Interviewer: The target is dihydrofolate reductase, the enzyme that makes tetrahydrofolate. Where does our nanobody sit on it?

Designer: On a site made mostly of loops, bordered by helices. All structures and binding effects here come from computation rather than measurement.

Interviewer: Numbering runs sequentially along each chain, with no antibody scheme.

The target is: MNLTIIAAISKNNVIGKYGEIPWYIPEDIKRFKDITFNHPVIMGRKTYESLSEKFKPLPGRKNIVLSNTLNEQSGIYLARNIEQAIGFTDNKDSFIIGGGEIYKKFLPFSNKLEITRVNQNVFGDILFPEINFSEWDLINREDRGFYSFLTYLRKNQQF

The starting nanobody is: QVQLQESGGGLVQPGGSLRLSCAASGFTLSKYQMSWVRQAPGEGREWVSTIEKDGDAAYYADSVEGRFTIARDNVKNTLYLLMDSLKSDDTAVYYCARIGHYLLDDDDNYWGQGTQVTVSS

Structure prediction before any mutation:
């Protein structure tokens, strides 16, 4: 089972400002939908609440929301801790879709990264967690000019 | 009720300048992140510039940085794109946009009709 972080990240490591980003990349919006469709997605409360009403929950995906404060509601699987969220995936390939706190919490448990690197510095207060890239292999790179799609796999550990 | 109307496009020689305007109605422009996006013939839409809702912080695609300036007039509820040192590669229809959630296709996105900019060599 792959637990994949999927994120769009600026040149200076900014991932968003309360669900807003300053770029518009239609290919990345479509890619996000195509990659995650029919898979469990794990997100935080703020990311879930940032979705518009007609896309809340995200269609065609099992929505797992990690929160200690959100009340139970139809359409989502409400997790109170990381183990519960991973349990709701039913051992299927699953995606961590943000925000910044959720990326940080799930990075140690993730074995794959699907990164859209946007070659632009932006002002923002929500950063993607620091990655020790000695632990990751870049296995695919697709350049598009001002952005690139990067796929990393976590290196196998020996011993 | 949200409407965006671009103007100021035209034919210009390489090295020339243009100012595009986008009149906004149905919402207060300064309360939203606003963007310029362009589309050359036969190509997809390309992001050009964005101005943040919290002041004059602005971001530019590498292809236009140093040549284009995005600005906002809150009294007139109007967004601008000041384009200097125009090149033939800048030929496109330019759209003003209020773009909604970055994870959602077409959700609460608002676009103008566009204004043509042609840079003839």
């Amino acid at each position: 089972m792959n637990l994949t972080i999927i994120a769009a990240i600026s040149k200076n490591n900014v991932i968003g400002k309360y669900g807003e980003i300053p770029w518009y990349i239609p290919e990345d919006i479509k890619r996000f939908k195509d990659i995650t469709f029919n898979h469990p997605v794990i997100m935080g409360r703020k990311t879930y609440e940032s979705l518009s009403e007609k896309f809340k929950p995200l269609p065609g995906r099992k929505n797992i929301v990690l929160s200690n404060t959100l009340n139970e509601q139809s359409g989502i699987y409400l997790a109170r801790n990381i183990e519960q969220a991973i349990g709701f995936t039913d051992n299927k390939d699953s995606f961590i879709i943000g925000g910044g706190e959720i990326y940080k919490k799930f990075l140690p448990f993730s074995n794959k990264l699907e990164i859209t690197r946007v070659n632009q510095n932006v002002f923002g207060d929500i950063l993607f967690p620091e990655i020790n890239f000695s632990e990751w292999d870049l296995i695919n790179r697709e350049d598009r000019g001002f952005y690139s799609f990067l796929t990393y796999l976590r290196k196998n550990q020996q011993f | 009720q949200v409407q965006l109307q671009e103007s100021g496009g035209g034919l210009v020689q390489p090295g020339g300048s243009l100012r595009l305007s986008c009149a906004a109605s149905g919402f207060t422009l300064s309360k939203y992140q606003m963007s310029w996006v362009r589309q050359a013939p036969g190509e997809g839409r390309e992001w050009v510039s964005t101005i943040e809702k919290d002041g004059d912080a602005a971001y530019y695609a590498d292809s236009v940085e140093g040549r284009f300036t995005i600005a906002r007039d809150n009294v007139k509820n109007t967004l601008y794109l000041l384009m200097d040192s125009l090149k033939s590669d800048d030929t496109a229809v330019y759209y003003c946009a209020r773009i909604g959630h970055y994870l959602l296709d077409d959700d609460d996105n608002y676009w103008g009709q566009g204004t043509q900019v042609t840079v003839s060599s």

Each variant is compared with its parent, the best design so far. Would His101→Thr with Asp105→Ile, both in CDR3, bind less well?

Designer: Yes, less well, by prediction. The parent's His101 hydrogen-bonds to target Ser50 and rests against Leu51, while its Asp105 only grazes the target. Threonine may be too short for histidine's role, but the variant cannot be placed reliably, and either mutation could be responsible.

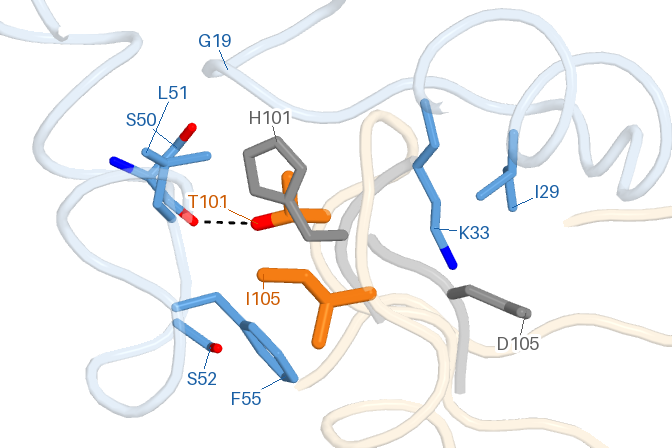
His101→Thr and Asp105→Ile near target Ser50 and Phe55, with old side chains gray, new ones orange and target residues blue. Throughout, dashed lines are the polar contacts of just the one model drawn; the text goes by what most predictions agree on, which may be fewer bonds.

Interviewer: What's the verdict on Tyr102→Leu with Leu103→Val, also in CDR3?

Designer: Unfavorable: weaker predicted binding. The tyrosine lies against target Gly19 and Ile21, and the original leucine against Phe32. Shrinking both may loosen the fit, though the new arrangement is uncertain.

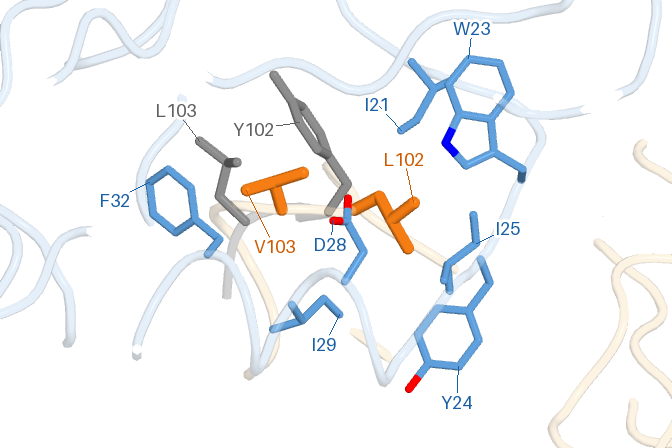
Tyr102→Leu and Leu103→Val near target Ile21 and Phe32.

Interviewer: Is Ser35→Glu in CDR1, with Tyr102→Gln and Asp105→Thr, an upgrade or a downgrade?

Designer: A predicted downgrade. Of these binder residues, only Tyr102 makes substantial contact in the parent. Losing its ring could matter, as could the new glutamate's charge, but no dependable structure emerges.

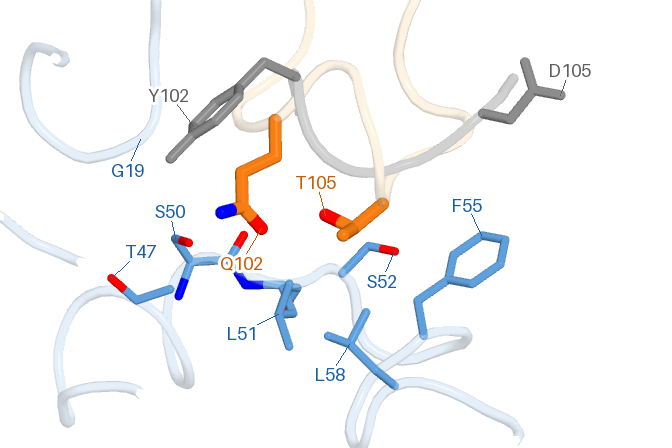
Tyr102→Gln and Asp105→Thr, overlaid on the parent's pose, near target Gly19 and Phe55.

Interviewer: Would Gln33→Phe in CDR1, with Tyr102→Leu and Leu103→Glu, weaken binding?

Designer: Yes, that is the prediction. Phenylalanine cannot reproduce glutamine's hydrogen bond to the target's Ile21 backbone, and glutamate brings charge where leucine meets target Phe32. Both are plausible costs, though the variant's placement is unresolved.

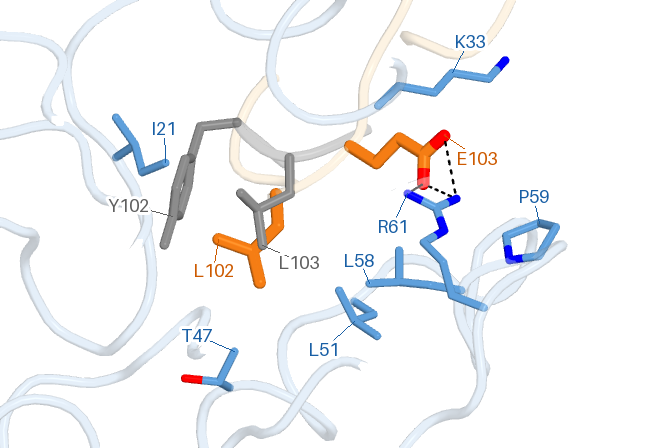
Leu103→Glu and Tyr102→Leu near target Ile21 and Leu51.

Interviewer: What's the verdict on His101→Phe, Leu104→Tyr and Asp107→Tyr in CDR3?

Designer: Unfavorable: binding is computed to weaken. The parent's Leu104 and Asp107 both touch target Phe55. Larger rings might crowd that patch, and phenylalanine cannot hydrogen-bond to target Ser50, but the new contacts cannot be read with confidence.

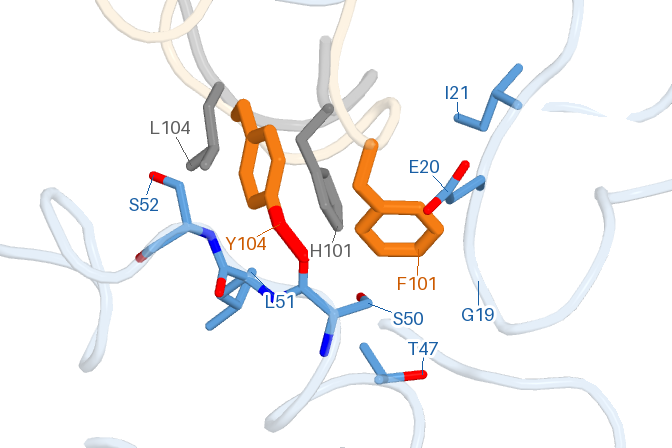
His101→Phe and Leu104→Tyr near target Ser50 and Leu51.

Interviewer: Upgrade or downgrade for Tyr59→Asn in CDR2, with Gly100→His and Leu103→Val in CDR3?

Designer: A large predicted upgrade, and this becomes the parent. Asparagine gives up tyrosine's contact with target Pro22 but keeps Val122, Phe123 and the hydrogen bond to Phe123's backbone. Histidine reaches target Ser52, where glycine has no steady partner, and valine meets target Phe55 in place of Phe32.

The nanobody shifts, its His101 gaining a hydrogen bond to the target's Ile21 backbone while its Trp47 and Thr50 lose theirs to Pro22. The benefit may come from this reseating, and no single mutation can claim it.

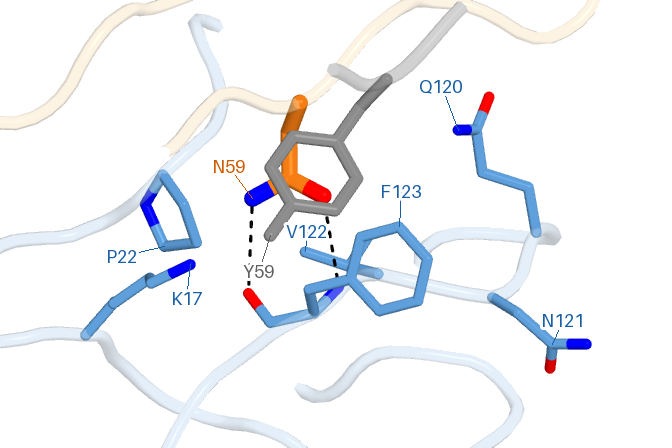
Tyr59→Asn near target Pro22, Val122 and Phe123.

Interviewer: Would Asp54→Gly in CDR2, with Asp105→Tyr, bind less well than this parent?

Designer: Yes, weaker binding is expected. Glycine loses the contact with target Tyr18, while tyrosine keeps target Phe55 and adds a hydrogen bond to Ser52's backbone. The binder shifts and its Tyr102 leaves target Phe32 and Leu51, so the losses may outweigh the gains.

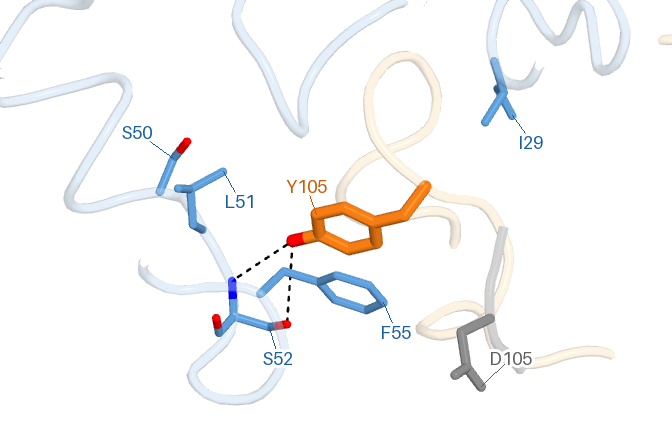
Asp105→Tyr near target Ser52 and Phe55, with the parent overlaid on the new pose.

Interviewer: What's the verdict on Thr50→Asn in CDR2, with Asp107→Ile and Asp108→Asn in CDR3?

Designer: Unfavorable: much weaker predicted binding. The parent's Thr50 only brushes the target, but its Asp107 forms a salt bridge with target Lys54, and its Asp108 hydrogen-bonds to target Ser52. Removing both charges may unsettle the loop, though the variant's position is uncertain.

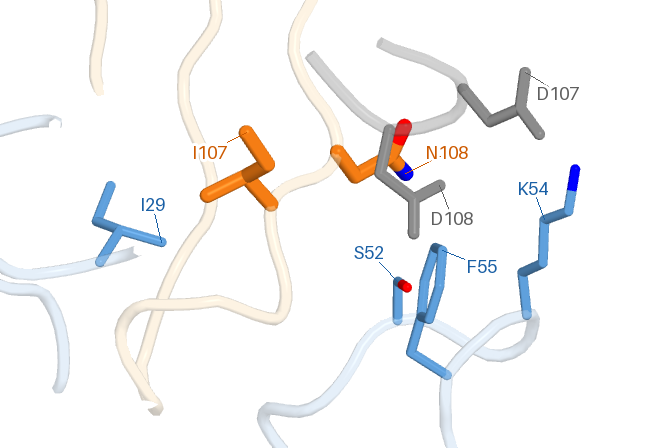
Asp107→Ile and Asp108→Asn, overlaid on the parent's pose, near target Ser52 and Lys54.

Interviewer: Are Ile99→Thr, Tyr102→Phe and Asp105→Asn, all in CDR3, a step up or down?

Designer: A large step down in modelled binding. Isoleucine sits against target Tyr24, which the smaller, more polar threonine hardly reaches. The ring at binder position 102 moves from target Phe32 and Leu51 to Thr47 and Ile97, and asparagine only skims target Phe55. Poorer packing on these aromatic residues is a plausible cause.

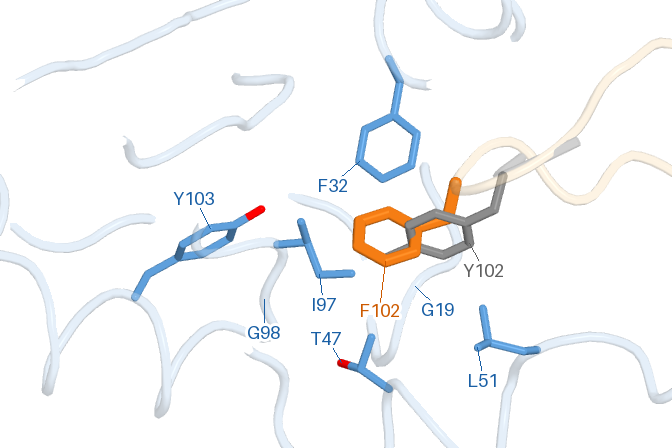
Tyr102→Phe near target Phe32, Thr47, Leu51 and Ile97.

Interviewer: Would Gln33→Trp with Tyr102→Leu bind less well?

Designer: No, about as well by prediction, so the parent stays. Tryptophan spreads over target Lys17, Glu20, Ile21 and Pro22, but the hydrogen bonds from binder positions 33 and 101 to Ile21 disappear. Leucine retains target Phe32 and Leu51 and adds Gly19. Gains and losses seem to cancel.

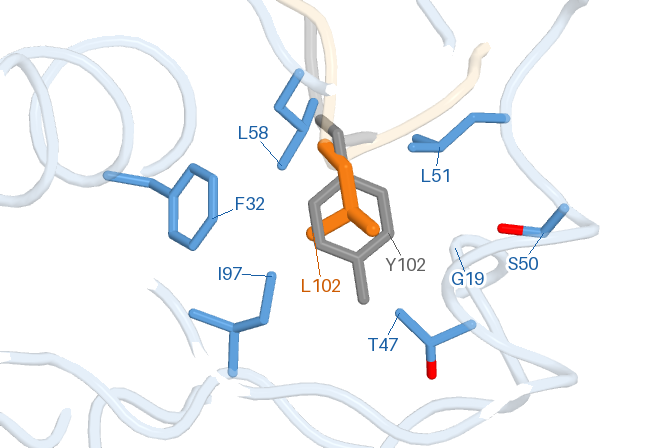
Tyr102→Leu near target Gly19, Phe32 and Leu51.

Interviewer: And the verdict on Gln33→Trp with Asp108→Gly?

Designer: Unfavorable: far weaker computed binding. Tryptophan again trades a hydrogen bond for packing, while glycine loses aspartate's hold on target Ser52 and Phe55 and may make the loop floppier. Since the previous variant tolerates tryptophan, suspicion falls on glycine, though it is not tested alone.

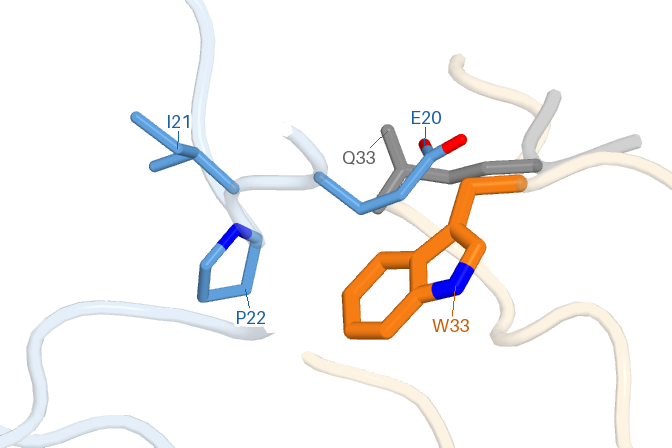
Gln33→Trp near target Glu20, Ile21 and Pro22.

Interviewer: Is Glu52→Tyr in CDR2, with Leu104→Pro, an upgrade or a downgrade?

Designer: A predicted upgrade, and both mutations carry forward. Tyrosine keeps glutamate's contacts with target Lys17 and Tyr18, adds Pro22 and Phe123, and hydrogen-bonds to Phe123's backbone. Proline stays against target Ile29 and Lys30, exchanging Pro26 for Lys33. Broader packing and a stiffer CDR3 may both help, even though binder Asp108 loses its hydrogen bond to target Ser52.

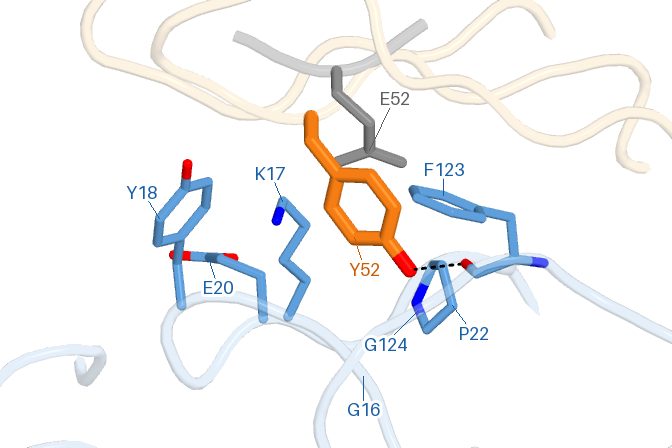
Glu52→Tyr near target Lys17, Tyr18, Pro22 and Phe123.

Interviewer: Would Asn59→Tyr with His101→Leu bind less well than that parent?

Designer: Yes, far less well, the prediction says, and with no trustworthy placement. Leucine's side chain cannot replace histidine's hydrogen bond to the target's Trp23 backbone. The restored tyrosine might also crowd binder Tyr52, which now shares target Phe123 with the asparagine.

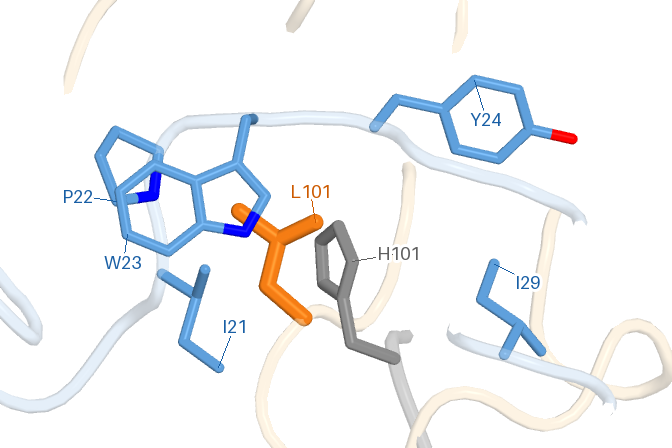
His101→Leu near target Ile21 and Trp23.

Interviewer: What's the verdict on Tyr52→Asp with Asp106→Phe in CDR3?

Designer: Unfavorable: weaker modelled binding. The new aspartate gains a salt bridge with target Lys17 but loses Pro22 and Phe123, while phenylalanine simply retains target Phe55. The charge pair may be a poor exchange for tyrosine's packing and hydrogen bond.

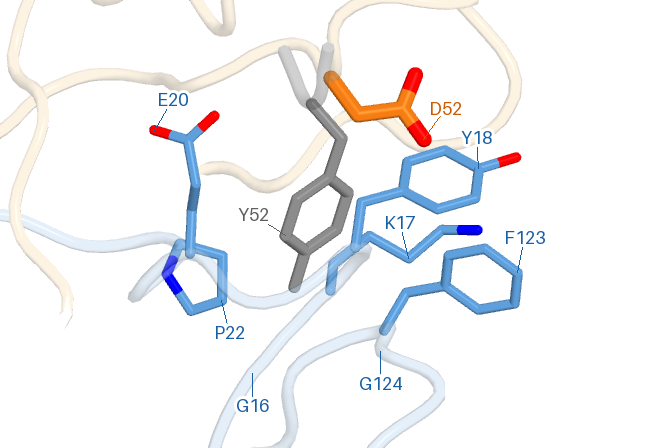
Tyr52→Asp near target Lys17, Pro22 and Phe123.

Interviewer: Upgrade or downgrade for Asn59→Trp with Asp106→Met?

Designer: A large predicted downgrade. Tryptophan may be too bulky for asparagine's place against target Val122 and Phe123, and methionine removes a charge beside target Phe55. Without a reliable structure, the contacts cannot settle the cause.

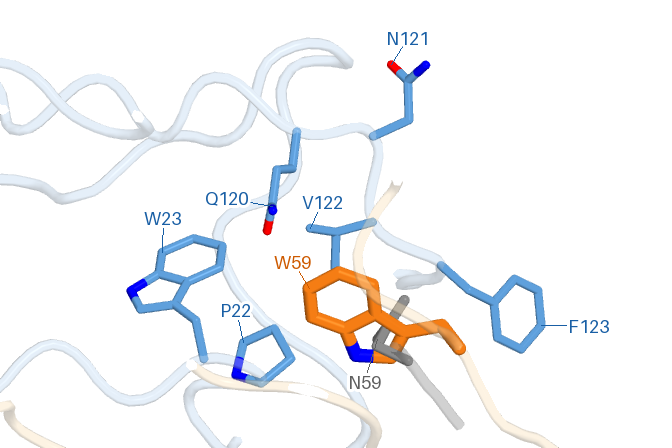
Asn59→Trp near target Val122 and Phe123.

Interviewer: Would Lys53→Val in CDR2, with His100→Thr, weaken binding?

Designer: Yes, it is expected to. Valine touches target Glu20 instead of Tyr18. Threonine loses histidine's hydrogen bond to the target's Ser50 backbone and scarcely reaches Ser52. Binder His101 also loses its bond to target Trp23, suggesting a less secure CDR3.

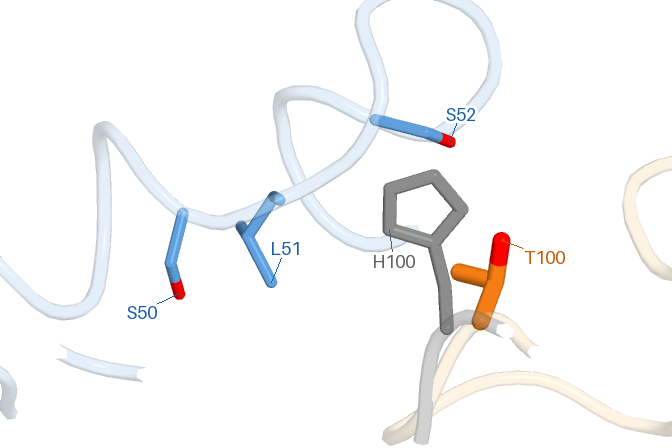
His100→Thr near target Ser50 and Ser52.

Interviewer: Which design comes out best overall?

Designer: The one carrying Glu52→Tyr, Tyr59→Asn, Gly100→His, Leu103→Val and Leu104→Pro. It is predicted to bind far better than the start, with a confidently modelled interface.

Its sequence is: QVQLQESGGGLVQPGGSLRLSCAASGFTLSKYQMSWVRQAPGEGREWVSTIYKDGDAANYADSVEGRFTIARDNVKNTLYLLMDSLKSDDTAVYYCARIHHYVPDDDDNYWGQGTQVTVSS

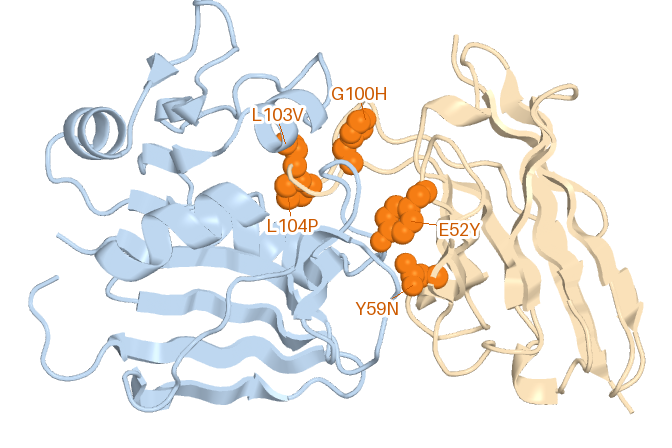
The final complex, with the target pale blue, the binder pale orange and side chains that differ from the start as orange spheres.

Interviewer: So what does this target want from a binder?

Designer: The predictions favor hydrogen bonds to its backbone, surrounded by nonpolar packing. In CDR2, that means an aromatic with a polar tip, Tyr52, and a compact amide, Asn59, both bonding to target Phe123. Binder Gln33, Thr50, His100 and His101 bond to the backbone of target Ile21, Pro22, Ser50 and Trp23, respectively.

For packing, binder Ile99 and framework Val37, Trp47 and Trp111 gather around target Tyr24. Binder Tyr102 covers target Phe32 and Leu51, as leucine can in one variant. The binder's compact Val103 and Pro104 meet target Phe55 and the Ile29 helix.

The predictions disfavor variants that put a large ring back at binder position 59, shrink 52 or 99, replace either histidine, or strip aspartates from CDR3. Because the mutations come in groups, these lessons are firmer for combinations than for any single residue.